Scientist: A lysine near the end of a target helix stands out at this site, with several binder side chains gathered around it. The target is a 2'-5' RNA ligase family protein from an unclassified Pelagibacterium, and the design is an 89-residue minibinder.

Target: MFSQQDLLAANAPVPRYYFALRPTGQVARAVERLAGQMKGRYGLDGRICHADRLHVSLCAVGSGRRHLKGDMDAAIAAGALVVAEAFAVRFDTISVFNGPCVVLRSRQSSPAILALRKSVQRALIKVALPPGQSTICPHMTILRSAERIREISLEEPIQWVVRDFVLAQLGKGRIFDIGHWPLRSKIGGELH

Starting binder: GSSGDGGGDEEEERRLLSELREIMRKAGRSEEEFEFVLSVNRMFMNPAKAPLVPPSDIEKMADIKLKVSNKLDNQEKKFRFFSILRRLA

Backbone model:
């Protein structure tokens, strides 16, 4: 015989796990302001992604709705296996993706983000976790449940230097960073 | 009587090994590749032994796992394959 609490726990949605990039605090606040300006200027209905929720998804872990505790430990171990150099992100384009969601992206391919994603996927394979599916184009969502709008080029691109990445856990309405790993600094130079 | 419950750790391990072998065989992997992946995965997933694993063996294991994963035609099969590897570690 299971208690009410036991039955609810057994049927509760399980959190999803993602490896992700976070913008710097300064950039995150600038992006939140940009989203607010777009809503006001164009009269958009979408919900702003606030600064503390902004991210660029690298790779979902397992893609399943349910994860055992051992899966989280393995995902953390995978993060520790990743060796990559720090790099600059430059998002110069506003696009609309499914949802509809208004997103920041690069008009170029974002090869450094894709390379880091591949390294994360390979690390997951090493610890016997399947890499999840993710949108191919690296992007950062700034408005959710918005209207479809045309692409817009930014005169002032959104830029920052990626020096680390995180393992995020999505709970009910909240995102928690449960792991954090540095990227290597470049030898003999500063990233812009 | 006989039992069909598969209750002991040793019996579960035997069933997981048999399933993993069959998955890898159907994905076109040799018995040698199965034994290699099993051995390296067990060492690498054990924190005390992981530092002893040659880096080239880790990479070869990852290559073979990726080849198997690419032959599995849905996410549930991929999940099961990796789950067996974790449980056998």
């Amino acid at each position: 015989m299971f208690s009410q609490q036991d039955l609810l726990a057994a049927n509760a949605p399980v959190p999803r796990y993602y490896f992700a990039l976070r913008p710097t605090g300064q950039v995150a606040r600038a992006v939140e302001r940009l989203a607010g300006q777009m809503k006001g200027r164009y009269g958009l209905d979408g919900r702003i992604c606030h600064a503390d929720r902004l991210h660029v998804s690298l790779c979902a872990v397992g893609s399943g709705r349910r994860h055992l505790k051992g899966d989280m430990d393995a995902a953390i171990a995978a993060g520790a296996l990743v060796v990559a150099e720090a790099f600059a992100v430059r998002f110069d384009t506003i696009s609309v993706f499914n949802g509809p969601c208004v997103v920041l992206r690069s008009r170029q391919s974002s090869p450094a983000i894709l390379a880091l994603r591949k390294s994360v996927q390979r690390a997951l394979i090493k610890v016997a976790l399947p890499p999840g599916q993710s949108t191919i184009c690296p992007h950062m969502t700034i408005l959710r449940s918005a209207e479809r709008i045309r692409e817009i080029s930014l005169e002032e691109p959104i830029q920052w230097v990626v020096r680390d990445f995180v393992l995020a856990q999505l709970g009910k309405g909240r995102i928690f960073d449960i792991g954090h790993w540095p990227l290597r600094s470049k030898i003999g130079g500063e990233l812009h | 009587g006989s039992s069909g419950d598969g209750g002991g750790d040793e019996e579960e391990e035997r069933r997981l090994l048999s399933e993993l072998r069959e998955i890898m065989r159907k994905a076109g992997r040799s018995e040698e590749e199965f034994e290699f992946v099993l051995s390296v995965n067990r060492m690498f997933m054990n924190p005390a032994k992981a530092p002893l694993v040659p880096p080239s063996d880790i990479e070869k294991m990852a290559d073979i796992k990726l080849k198997v994963s690419n032959k599995l035609d849905n996410q549930e099969k991929k999940f099961r394959f990796f789950s067996i590897l974790r449980r056998l570690a």

Colleague: That lysine is the target's K126. Its helix also carries R122, I125 and V127, then runs into a loop through A128, L129 and P130. The binder meets this stretch with its second, third and fourth helices. Every structure and outcome here is computed, not measured.

Scientist: With the starting design as the baseline, what does A62N do in the binder's third helix?

Colleague: The variant is far less likely to bind, by the model. A62 rests against the target's R122 and K126, whereas asparagine yields no reliable placement of the binder. A polar amide may sit poorly against the hydrocarbon stems of those side chains.

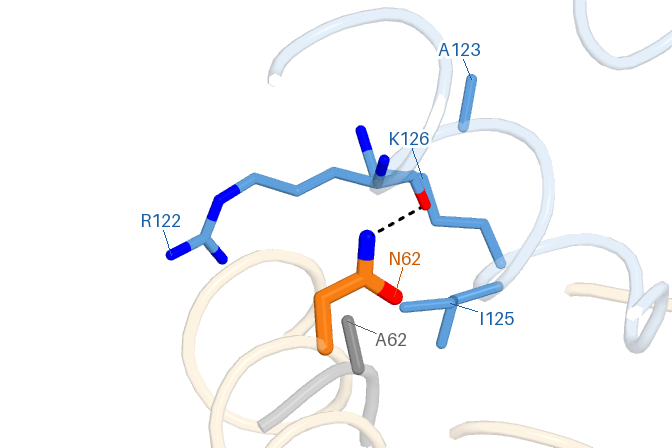
A62N near the target's R122, I125 and K126, with the old side chain gray, the new one orange and target residues blue. Each close-up shows one of several predicted models, with close polar atoms joined by dashes; some don't hold up in repeat predictions, and the text doesn't count them.

Scientist: What about F79D, in the fourth helix?

Colleague: The model makes this variant more likely to bind, and it becomes the baseline. Phenylalanine only grazes the target's P130. Aspartate lies against that proline and hydrogen bonds to the target's S63, so a short polar group seems to suit this loop surface.

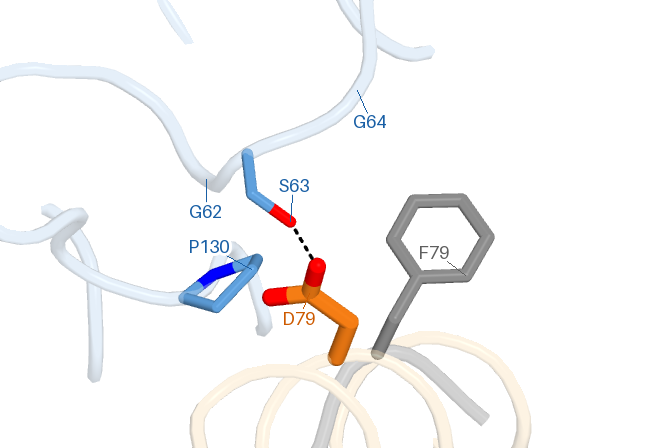
F79D with the target's S63 and P130.

Scientist: And its neighbour, K78Q?

Colleague: The predicted chance of binding is about the same, so K78 stays. Lysine brushes the target's P130, and glutamine brushes P130 and P131. Such glancing contact probably contributes little either way.

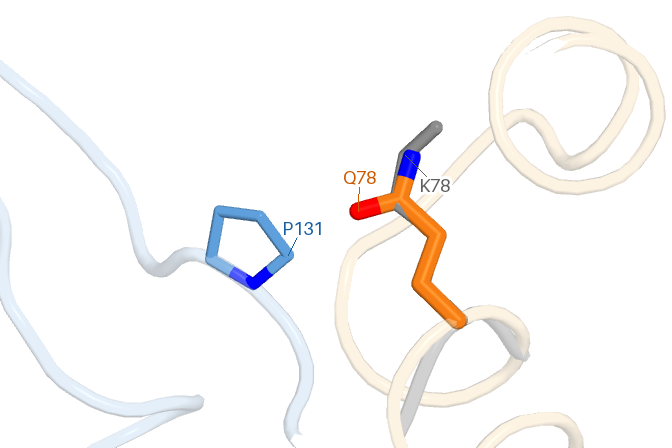
K78Q beside the target's P131.

Scientist: What happens with A62I?

Colleague: Binding becomes much less likely in the model. Isoleucine adds the target's I125 to alanine's contacts with R122 and K126. However, the binder's F44 leaves the target's L81, and the binder's E59 loses its backbone hydrogen bond with R122 and its salt bridge to K126. A stiff, branched side chain may be hard to accommodate here.

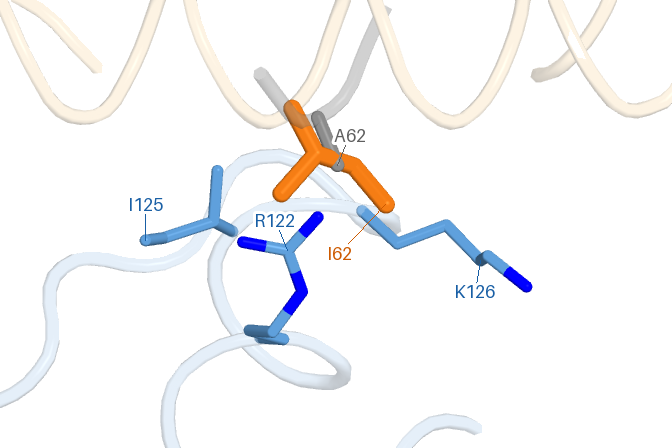
A62I with the target's R122, I125 and K126.

Scientist: In the second helix, how does F44L fare?

Colleague: It is less likely to bind than the baseline, by the model. Phenylalanine lies against the target's L81 and K126, while leucine only skims K126. Leucine is hydrophobic too, but apparently lacks the ring's reach and broad face.

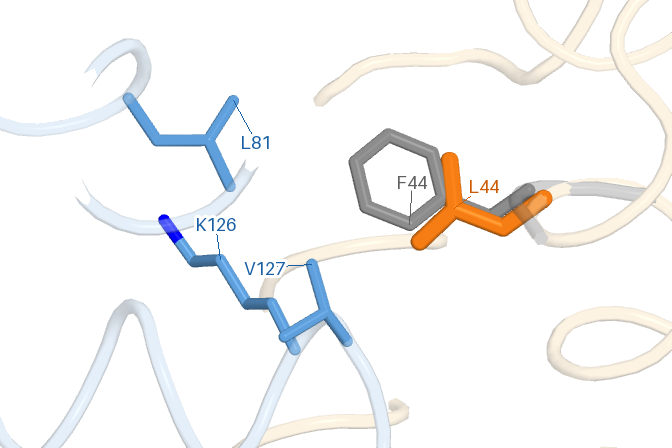
F44L near the target's L81 and K126.

Scientist: And L66E, in the third helix?

Colleague: The model rates it more likely to bind, so the edit joins F79D in the baseline. Leucine contacts the target's I125. Glutamate keeps that contact and adds salt bridges to the target's K118 and R122, which suggests that an acid suits this positively charged face.

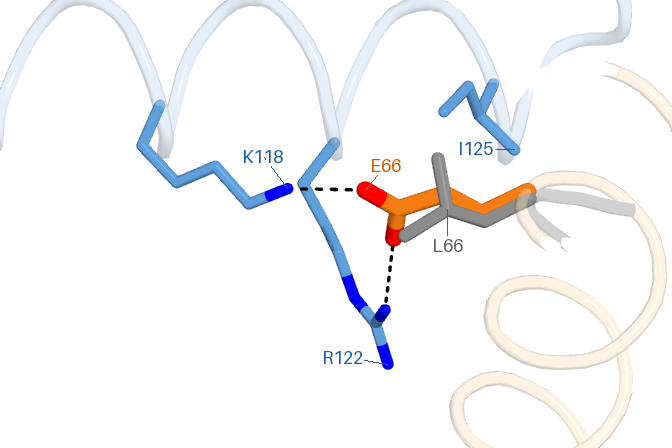
L66E with the target's K118, R122 and I125.

Scientist: What does reversing a charge in the first helix do, with R14E?

Colleague: It leaves the modelled likelihood of binding essentially unchanged and is not kept. Neither arginine nor glutamate makes lasting contact with the target from there.

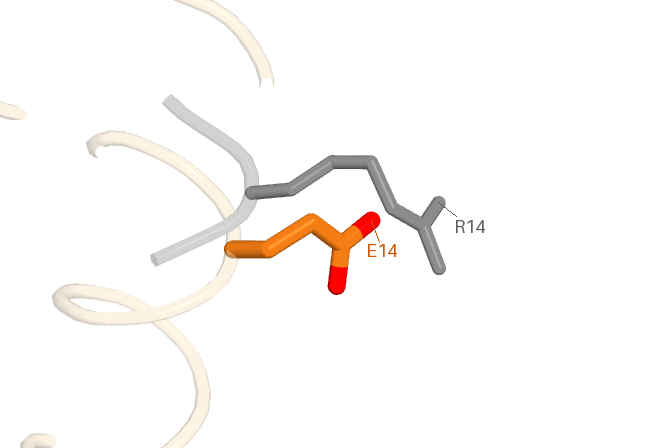
R14E, with no target residue close enough to draw.

Scientist: How about M45L, in the second helix?

Colleague: This variant is about as likely to bind as the baseline, by the model, and M45 remains. Both side chains rest on the target's V127, so either hydrophobic shape seems adequate. The binder's R86 loses its hydrogen bond to the target's A128 backbone, without evident cost.

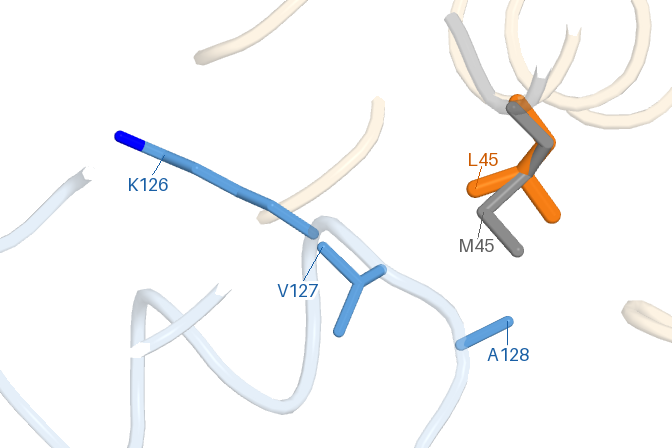
M45L near the target's V127 and A128.

Scientist: And R80K, in the fourth helix?

Colleague: The model sees no real difference, so the baseline stands. The edit preserves the positive charge, and neither residue steadily touches the target.

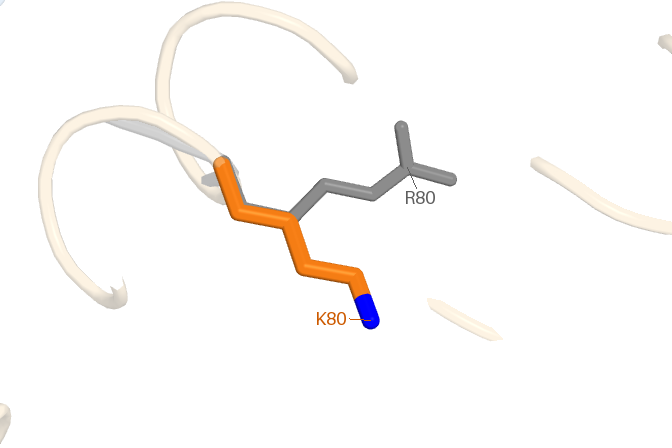
R80K, with no target residue near enough to show.

Scientist: What comes of F44Y?

Colleague: Predicted chances of binding stay level, and F44 is retained. Tyrosine keeps the contact with the target's K126 but gives up L81, while the binder's M45 picks up the target's A128. Leucine also loses L81 and fares worse, so an aromatic ring against K126 may be what matters.

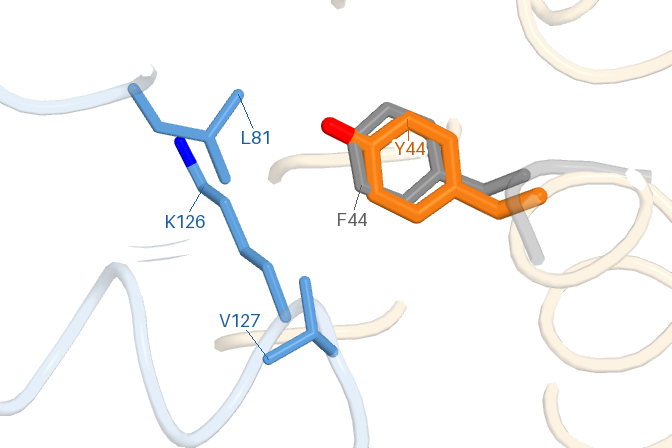
F44Y with the target's L81, K126 and V127.

Scientist: What about methionine in the third helix, A62M?

Colleague: By the model, it is roughly as likely to bind, so alanine stays. Methionine touches the target's R122, I125 and K126, and the binder's F82 gains the target's P131. The same F44 and E59 contacts disappear as with isoleucine, so those losses alone cannot explain isoleucine's result. Perhaps a flexible, nonpolar chain can adapt where a branched or polar one cannot.

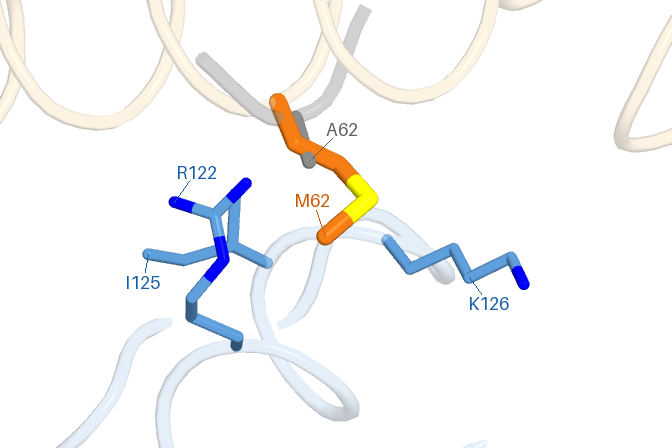
A62M among the target's R122, I125 and K126.

Scientist: And D79Y, in the fourth helix?

Colleague: That variant is less likely to bind, according to the model. Tyrosine still lies on the target's P130 but lacks aspartate's hydrogen bonds to the side chain and backbone of S63. The binder's Q75 also loses its bond to the target's P131 backbone. Both aromatics trail aspartate here, which points to the value of bonding with S63.

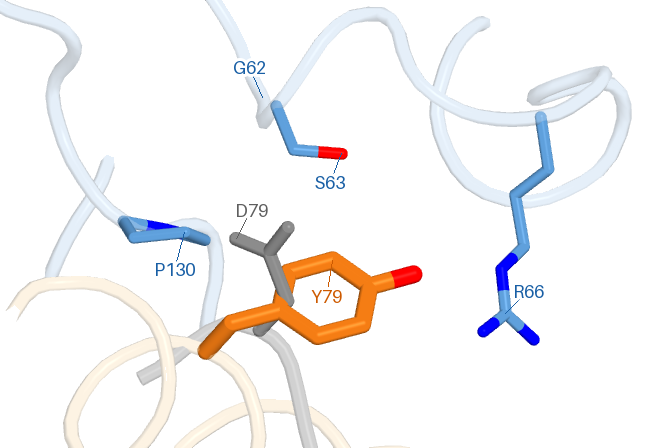
D79Y near the target's S63 and P130.

Scientist: Further along that helix, what does R86I do?

Colleague: The modelled chance of binding drops sharply. Arginine forms a salt bridge with the target's D71, hydrogen bonds to the A128 backbone and lies along A128 and L129. With isoleucine, no dependable complex emerges, plausibly because it has neither the length nor the charge to pair with D71.

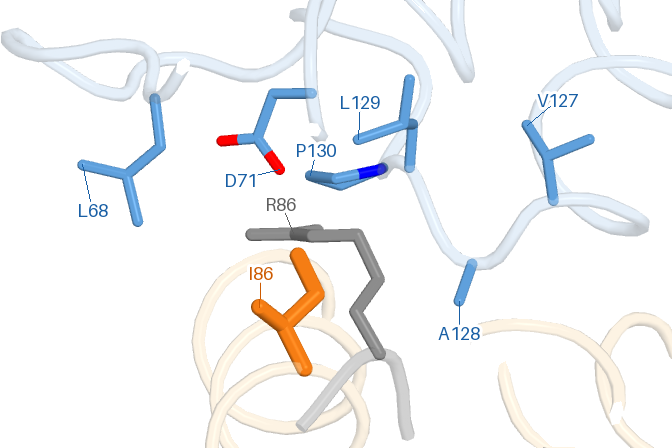
R86I with the target's D71, A128 and L129.

Scientist: What about M43E, in the second helix?

Colleague: It comes out more likely to bind, by the model, and enters the baseline. Neither methionine nor glutamate has a steady target contact, so the contacts do not explain the gain.

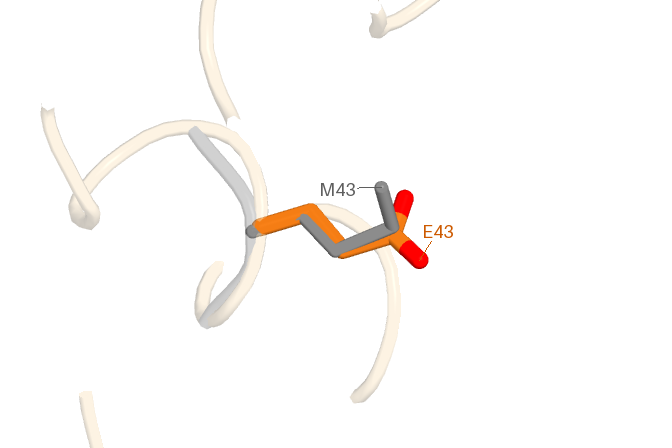
M43E, with no target residue within drawing range.

Scientist: How does F82V fare, in the fourth helix?

Colleague: The model finds it far less likely to bind. Phenylalanine spans the target's I125, A128, L129 and P130, while valine keeps the loop contacts but misses I125. The binder's R86 gains a hydrogen bond to the target's V127 backbone, but the binder's M61 leaves K126 and its Q75 leaves G62 and S63. The large ring probably helps seat the binder across both helix and loop.

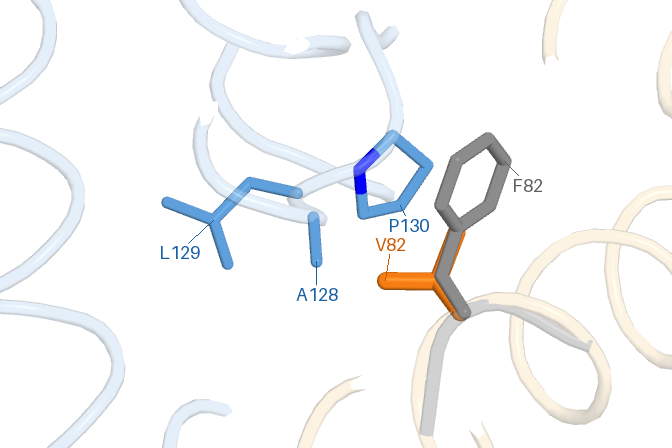
F82V with the target's A128, L129 and P130, the old binder laid onto the new pose.

Scientist: And M61R, in the third helix?

Colleague: Binding is much less likely in the prediction. In the baseline, methionine leans on the target's K126, and with arginine the binder finds no convincing position. Repulsion between the positive side chains is a plausible cause.

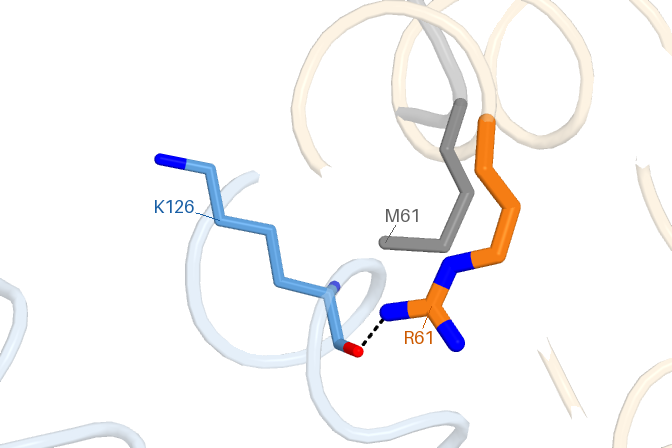
M61R beside the target's K126.

Scientist: Which design is best overall?

Colleague: The one carrying F79D, L66E and M43E. By the model, it is far more likely to bind than the start, and its interface is predicted with confidence. Its E66 pairs with the target's R122, though the K118 bridge does not persist.

Final binder: GSSGDGGGDEEEERRLLSELREIMRKAGRSEEEFEFVLSVNREFMNPAKAPLVPPSDIEKMADIKEKVSNKLDNQEKKDRFFSILRRLA

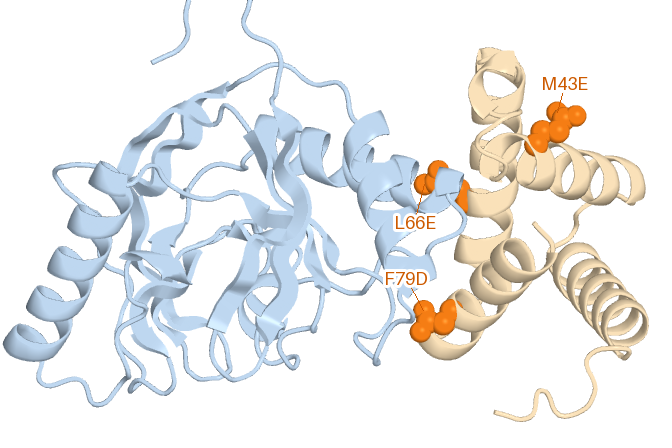
The final complex, with the target pale blue, the binder pale orange and side chains that differ from the start as orange spheres.

Scientist: So what does this target want from a binder?

Colleague: The predictions favor nonpolar packing bordered by matching charges. Around the target's K126, that means an aromatic ring at binder position 44, methionine at 61, and alanine or methionine at 62. Methionine or leucine at 45 covers the target's V127, and the large ring of the binder's F82 spans I125 to P130.

At the edges, they favor glutamate at 66 facing the target's R122, aspartate at 79 for S63, and arginine at 86 for D71. The binder's I58, E59, D63, K65 and Q75 also make contacts, though no edit tests them. Glutamate at 43 is favored for reasons that remain unclear.

The predictions argue against asparagine or isoleucine at 62, arginine at 61, aromatics at 79, and smaller aliphatic replacements at 44, 82 or 86.